Mutating a nanobody against nuclear transport factor 2

A phenylalanine on a helix of nuclear transport factor 2, from a yeast of the Candida/Metschnikowiaceae group, lay amid the site covered by this nanobody. Around it were polar helix residues, other hydrophobic side chains and a short stretch of strand and loop. Every statement about binding here came from computed structures, with nothing measured.

Target sequence: MSVDFNTVATEFCNFYYQQFDNDRSQLGNLYREQSMLTFETSQLQGSKDIVEKLAGLPFAKVAHRISTLDAQPASPQGDILVMVTGELLIDEEQNAQRYSQVFHLIPDGSSYYVFNDIFRLNYS

Starting nanobody: EVQLQASGGGLVQAGGSLRLSCAASRSLSDFKGMGWYRQAPGKQRELVASIYSEHFIFYPDSVKGRFAISRDNAENTVYLQMNSLKPEDTAVYYCNTRDYDGRDFWGQGTQVTVSS

Co-folded model of the target and the binder:
């Protein structure tokens, strides 16, 4: 088949979380004006509002650790649906928080952008 | 275990160009991502470019359009092409790789000085 969506999804997640953990204020070029983020109970649309939400999160340091990653074609057009479960280490906290996140990646030239992004902390 | 050799720094006039190289002692396929950072005196180290694949390359706004990261898997080498250099680009530049176990590896820095 043409593109290996598992490879792309893995590369994307490694890239995204490194960039997020390094400087989440610089994520704007991964989103578009039609992109939507659901972050816990907040829903935001557009790269500006999405990045403002992420940059405003109340922590200085964060590290993502991927536990599981699943990927599928989201449509025949080359879109990729990615499901991640993992752990967050925030600031100097000793205990990781668990999370789930879904990305919907749309091809754009030689790269991809995030069309949908759903993030949820897992409390139980 | 992993050695990274950065080179290509030097003194250049504003508006000029430099190409940095970072040769790795191991196959680049051993790493999930590679990047270049810089640190000016009295400042925090900052990322200036990263590459995870031909699909996923990042530049901060301060260098976007002027710097280009690339790699040559056959030569185990990562490059940073720096164009339209400005005095504020003066810094020690470090290359970095991260393996799939999350370990970071850093090269020796190479000095870049941009004169006005």
């Amino acid at each position: 088949m043409s593109v290996d969506f598992n490879t792309v999804a893995t590369e994307f997640c490694n890239f995204y979380y490194q960039q997020f953990d390094n400087d989440r204020s610089q994520l704007g070029n991964l989103y578009r004006e039609q992109s939507m983020l659901t972050f816990e109970t907040s829903q935001l649309q557009g790269s500006k509002d999405i990045v403002e939400k992420l940059a405003g999160l109340p922590f200085a340091k964060v590290a993502h650790r991927i536990s599981t990653l699943d990927a599928q074609p989201a449509s025949p057009q080359g879109d990729i649906l990615v499901m991640v479960t993992g752990e967050l280490l925030i600031d100097e906290e000793q205990n990781a928080q668990r999370y789930s996140q879904v990305f919907h990646l749309i091809p754009d030239g030689s790269s991809y952008y995030v069309f949908n992004d759903i993030f949820r902390l897992n409390y139980s | 275990e992993v050695q990274l050799q950065a080179s290509g720094g030097g003194l250049v006039q504003a508006g000029g160009s430099l190409r940095l190289s970072c040769a790795a002692s191991r196959s680049l396929s051993d790493f999930k991502g590679m990047g270049w950072y810089r640190q000016a005196p009295g400042k925090q180290r900052e990322l200036v470019a990263s590459i995870y694949s031909e699909h996923f390359i990042f530049y901060p706004d301060s260098v976007k359009g002027r710097f280009a990261i690339s790699r040559d898997n056959a030569e185990n080498t990562v490059y940073l092409q720096m164009n339209s250099l400005k005095p504020e680009d003066t810094a020690v530049y470090y290359c970095n790789t991260r393996d799939y176990d999350g370990r970071d590896f850093w090269g020796q820095g190479t000095q870049v000085t941009v004169s006005s």

Numbering runs sequentially along each chain, without an antibody scheme. That phenylalanine was target F15, and the binder approached it mainly through CDR2. Each step mutated the binder and compared it with the parent sequence, the best design up to that point.

The first step combined S50T, E54Y and I57L in CDR2. Binder S50 and I57 had only grazed target F15, and E54 had grazed target S110. This variant was predicted to bind far worse. It had no reliable pose, and such faint original contacts did not explain why.

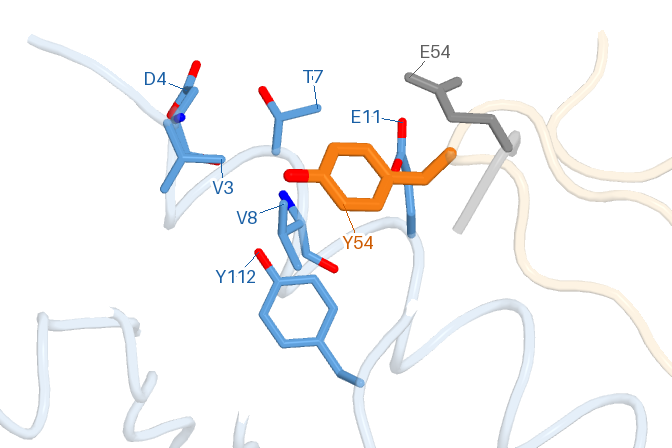
E54Y near target T7, V8 and E11, with the old side chain gray, the new one orange and target residues blue. Here and below, any dashes link polar atoms that lie close in one sampled model; the discussion ignores those that don't recur across predictions.

Next came K32N in CDR1 and Y52T in CDR2. Binder K32 had rested against target N14, and Y52 against target N14, F15 and Q18. Binding probably deteriorated sharply, and no convincing complex emerged. The shorter side chains may have failed to reach the helix, though their effects could not be separated.

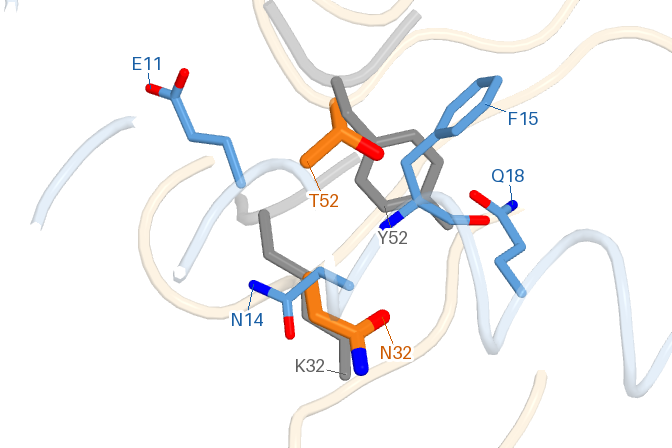
Y52T and K32N beside target E11, N14, F15 and Q18.

S53Y replaced a CDR2 serine that lay against target E11 and hydrogen-bonded to it. Introducing it greatly decreased predicted affinity, leaving the binder's placement uncertain. A tyrosine ring was probably too bulky so close to the helix.

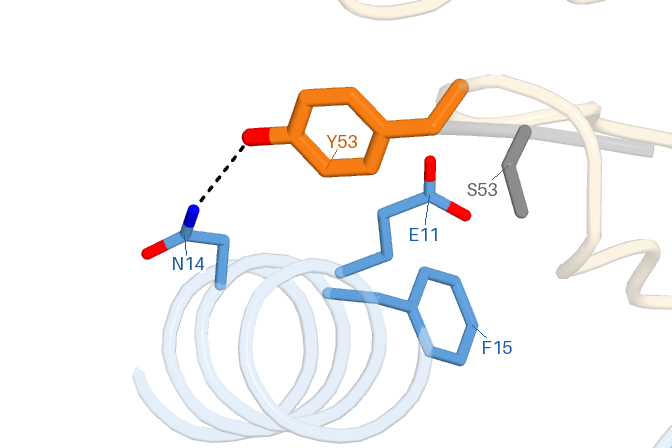
S53Y beside target E11, N14 and F15.

F56R and F58I changed two CDR2 rings. Binder F56 had nestled among target V8, E11, F12, F15 and Y112, while F58 met target F15, Q19 and Q26. The model had this variant binding far worse, with no dependable pose. A charge in a largely hydrophobic patch was a plausible cause, as was losing the second ring.

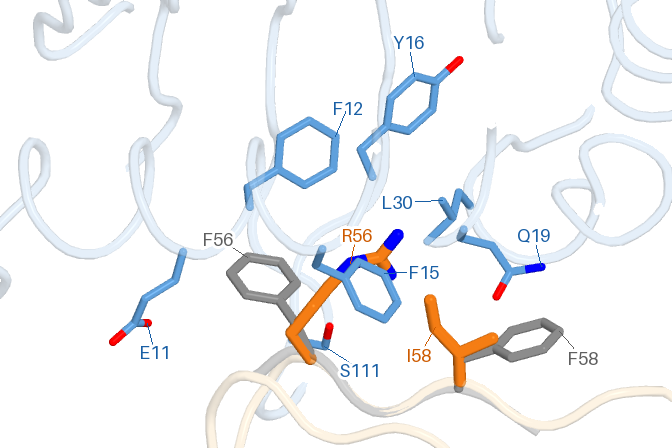
F56R and F58I near target F12, F15, Q19 and L30.

F56D then changed only the ring that lay against target F12, F15 and Y112. Binding probably weakened greatly, and again no pose could be trusted. Aspartate offers little nonpolar surface, is costly to bury and would likely be repelled by target E11.

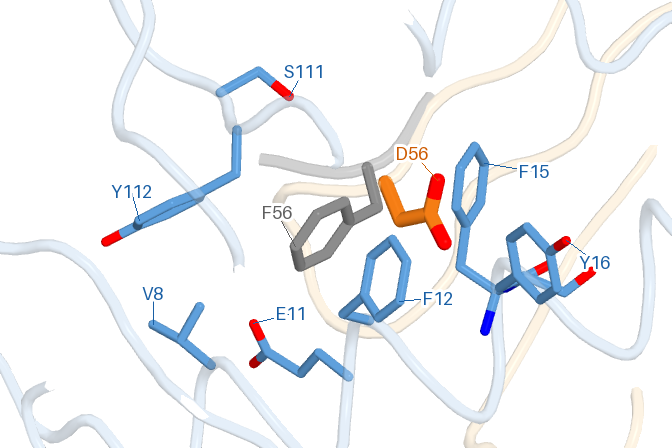
F56D among target E11, F12, F15 and Y112.

S50Y enlarged the CDR2 serine that had just brushed target F15. The mutation greatly increased predicted affinity and entered the parent sequence. The tyrosine lay against target F15 and Q18 and hydrogen-bonded to Q18, apparently filling space that serine left empty. The pose also shifted, bringing in the framework: binder Y37 hydrogen-bonded to target Q19, the R45 backbone bonded to target Q26, and L47 met target F15. Some CDR2 contacts were given up, including binder Y52 against target Q18.

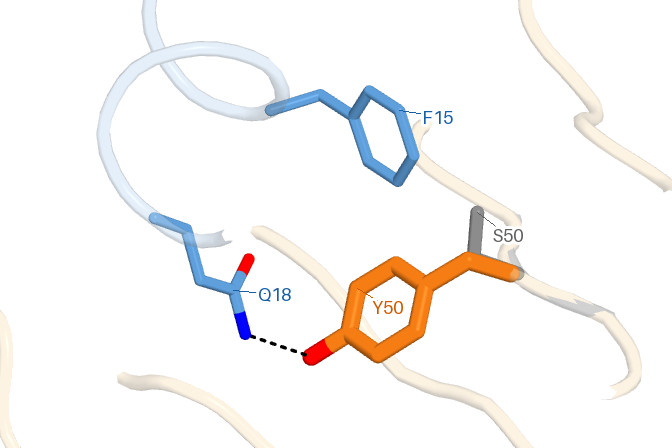
S50Y beside target F15 and Q18.

F56S was paired with R98D in CDR3. In the shifted pose, binder F56 had covered target E11, F12, F15 and Y112, and R98 had leaned on target Q18. The variant was expected to bind far worse. The serine hydrogen-bonded to target E11 and, backbone to backbone, to S110, but left the aromatic residues, while the aspartate hardly reached target Q18. The new polar bonds seemed a poor trade for the packing lost at both positions.

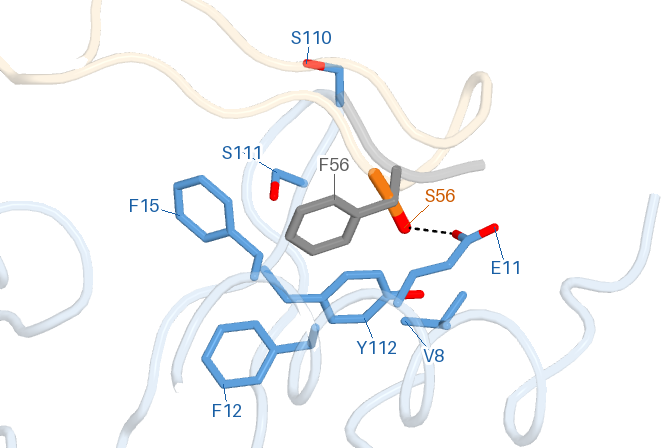
F56S near target E11, F12, F15 and Y112.

The following step made Y52H, F56I and G102D. Binder Y52 had contacted target E11, N14 and F15, with hydrogen bonds to Q18 and the N14 backbone. Binder F56 still occupied its hydrophobic patch, and G102 in CDR3 had no stable contact. Binding probably improved, and all three joined the parent sequence. The isoleucine kept the phenylalanine's partners, suggesting that an aliphatic side chain could serve there. The histidine touched target E11 and hydrogen-bonded to N14, the aspartate skimmed target H64 and R65, and binder R98 gained a salt bridge to target D21. No single mutation could be credited.

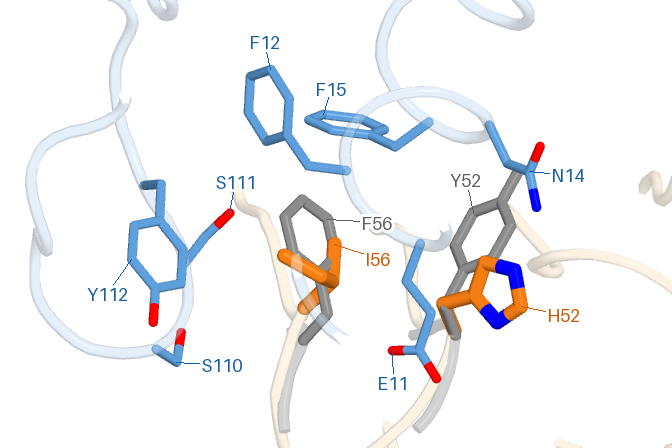
F56I and Y52H beside target E11, F12, N14 and F15.

Y50H came with Y100N in CDR3. Binder Y50 had engaged target F15 and Q18, whereas Y100 had scarcely met target N14. Introducing the pair decreased predicted affinity. The histidine stayed on target F15 but lost Q18, and the asparagine found no lasting partner. The smaller ring perhaps lacked the reach to span both target residues.

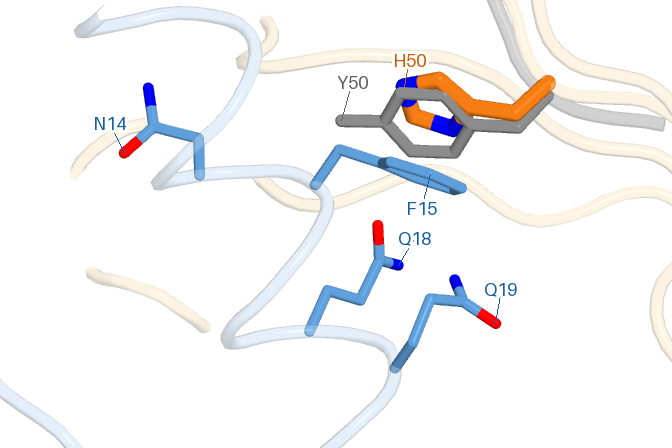
Y50H beside target F15 and Q18.

Y50D altered the same link to target F15 and Q18, alongside N96R at a CDR3 residue that lightly touched target Q18. This variant was predicted to bind far worse and yielded no credible pose. A carboxylate was probably a poor neighbor for the target's ring, although the bulky arginine may also have interfered.

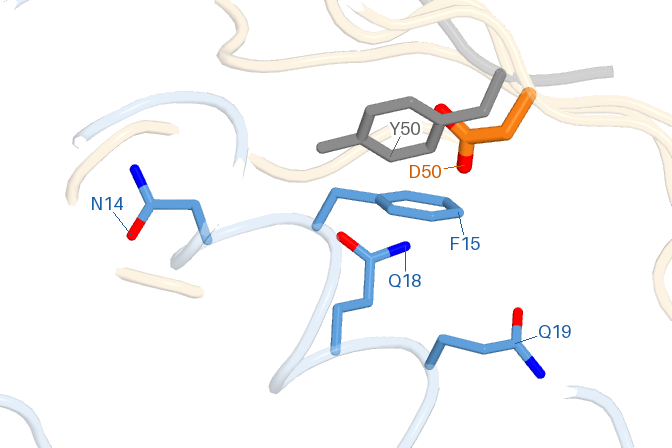
Y50D near target N14, F15, Q18 and Q19.

Y50S alone returned the tyrosine on target F15 and Q18 to the original serine. Binding probably deteriorated steeply. The serine still touched target F15 but not Q18, and a new hydrogen bond from binder H52 to target Q18 did not compensate. This isolated change supported the value of a ring reaching both residues.

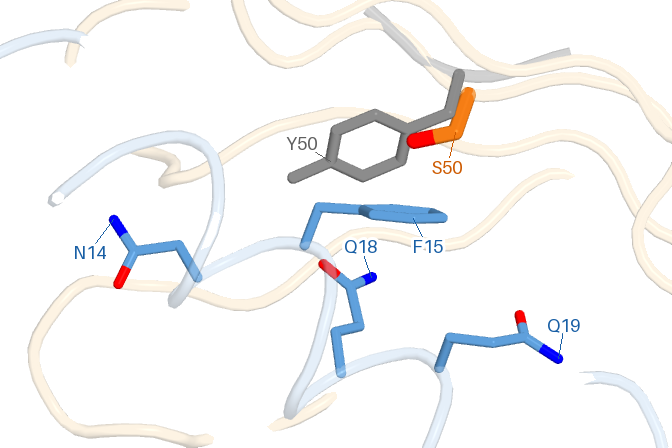
Y50S beside target F15 and Q18.

H52M and S53G changed neighbors in CDR2. Binder H52 had touched target E11 and hydrogen-bonded to N14, and S53 had hydrogen-bonded to target E11. Together they increased computed affinity, and the variant became the parent sequence. The methionine lay along target E11, N14 and F15, while the glycine made little contact. Target E11 now took hydrogen bonds from the backbone of binder E54 and from both backbone and side chain of H55, although binder I56 slipped off target F15. Glycine may have let the loop settle around the glutamate, but neither mutation was tested alone.

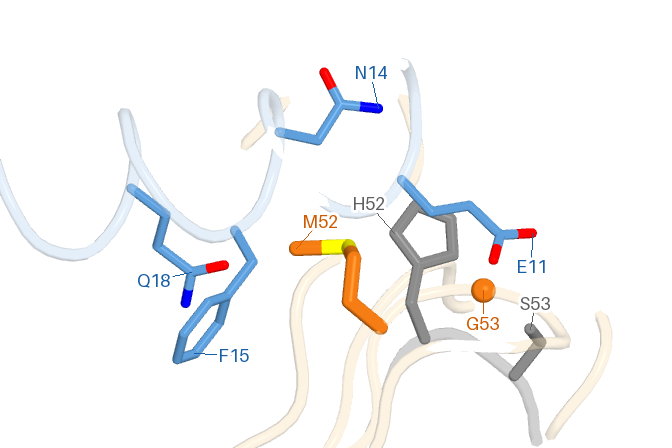
H52M and S53G beside target E11, N14 and F15.

F58Y and Y59K followed, also in CDR2. Binder F58 had sat against target F15, N29, L30 and S111, and Y59 had brushed target S110. The variant was modelled as binding worse. The new tyrosine lost target S111 but kept the rest, and the lysine held no steady contact. The added hydroxyl may have fitted poorly, though these small differences did not clearly explain the result.

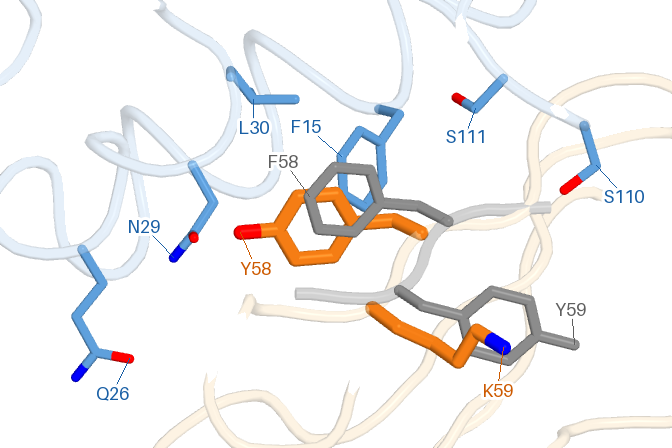
F58Y and Y59K near target F15, N29, L30 and S111.

Y50S and I56F restored two starting residues. Binder Y50 had held target F15 and Q18, and I56 had contacted target E11, F12, S111 and Y112. Binding probably declined. The phenylalanine reached target F15 and made a backbone hydrogen bond to E11, but the serine lost target Q18, and binder I57 lost its backbone bonds to target S110. Since Y50S had been harmful alone, it was the likelier cause.

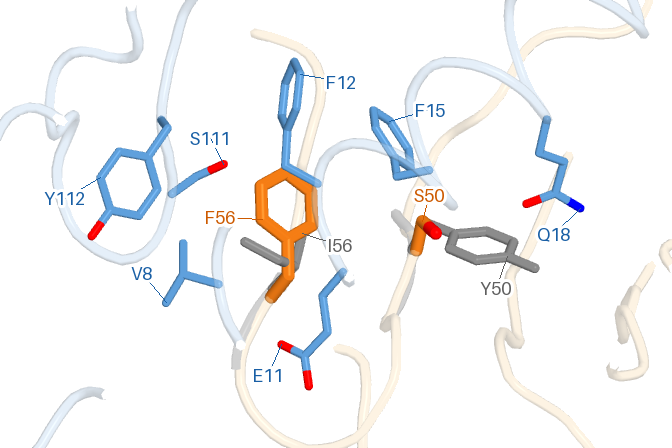
I56F and Y50S near target F12, F15, Q18 and Y112.

M52T, H55N and D104Q were made together. Binder M52 had spanned target E11, N14 and F15, H55 had touched target V8 and bonded to E11, and D104 in CDR3 had grazed target Q18. Introducing them lowered predicted affinity. The threonine contacted only target E11, with a hydrogen bond, the asparagine merely skimmed target S110, and the glutamine had no regular partner. Binder Y50 also lost target Q18. The smaller CDR2 side chains probably covered the helix less well.

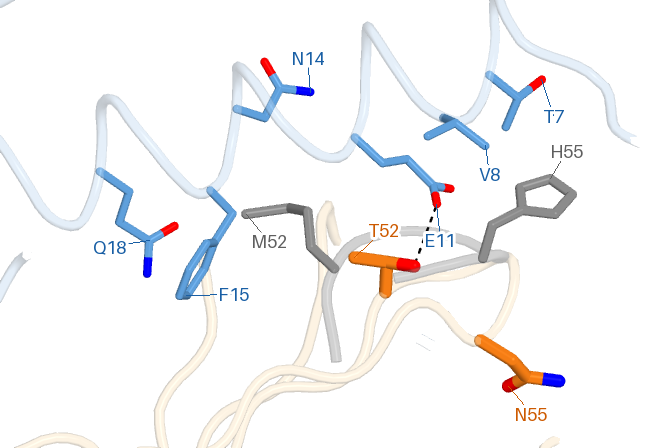
M52T and H55N near target V8, E11, N14 and F15.

I56K replaced the isoleucine lying against target E11, F12, S111 and Y112. This variant was predicted to bind far worse. The lysine barely reached target E11 and left the other partners. Despite the opposite charge nearby, the patch apparently needed a hydrophobic occupant, consistent with the arginine, aspartate and serine variants.

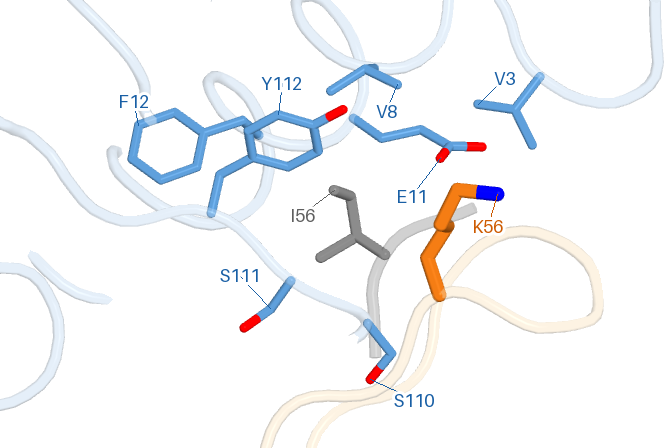
I56K near target E11, F12 and Y112.

E54Y, now on its own, changed a CDR2 residue whose backbone hydrogen-bonded to target E11. Binding probably deteriorated. That bond survived and the ring added no contact, while new contacts appeared elsewhere, so the interface offered no clear explanation.

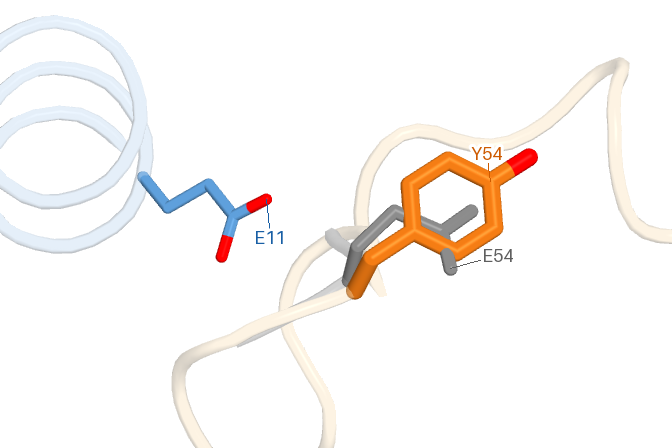
E54Y beside target E11.

The best design overall emerged from the H52M and S53G step and differed from the start by S50Y, Y52M, S53G, F56I and G102D. It was predicted to bind far better than the start, through a confidently modelled interface.

Final nanobody: EVQLQASGGGLVQAGGSLRLSCAASRSLSDFKGMGWYRQAPGKQRELVAYIMGEHIIFYPDSVKGRFAISRDNAENTVYLQMNSLKPEDTAVYYCNTRDYDDRDFWGQGTQVTVSS

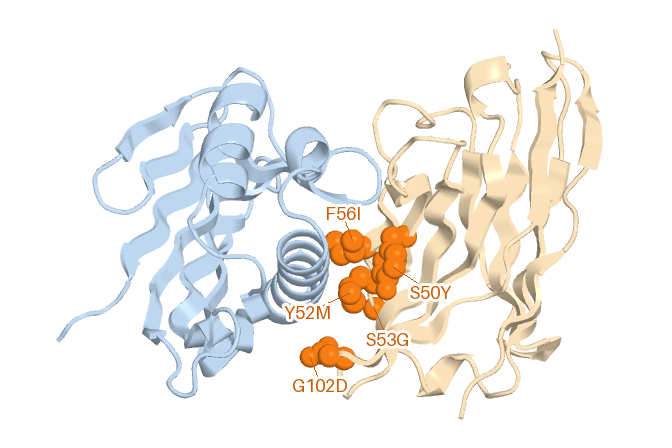
The final complex, with the target pale blue, the binder pale orange and side chains differing from the start as orange spheres.

The predictions favored a binder that surrounded target F15 with nonpolar surface and hydrogen-bonded to its polar neighbors. The clearest preferences were tyrosine at binder position 50, spanning target F15 and Q18, and a hydrophobic isoleucine or phenylalanine at 56, against target F12 and Y112. With less direct evidence, they favored methionine at 52 along the helix, a tiny residue at 53, histidine at 55 bonding to target E11, and phenylalanine at 58 against target F15 and L30. The backbone of binder I57 at target S110 and framework residues Y37, R45 and L47 extended the interface. The changes to avoid, by these predictions, were charged or small polar residues at 56, smaller side chains at 50, and tyrosine at 53 or 54.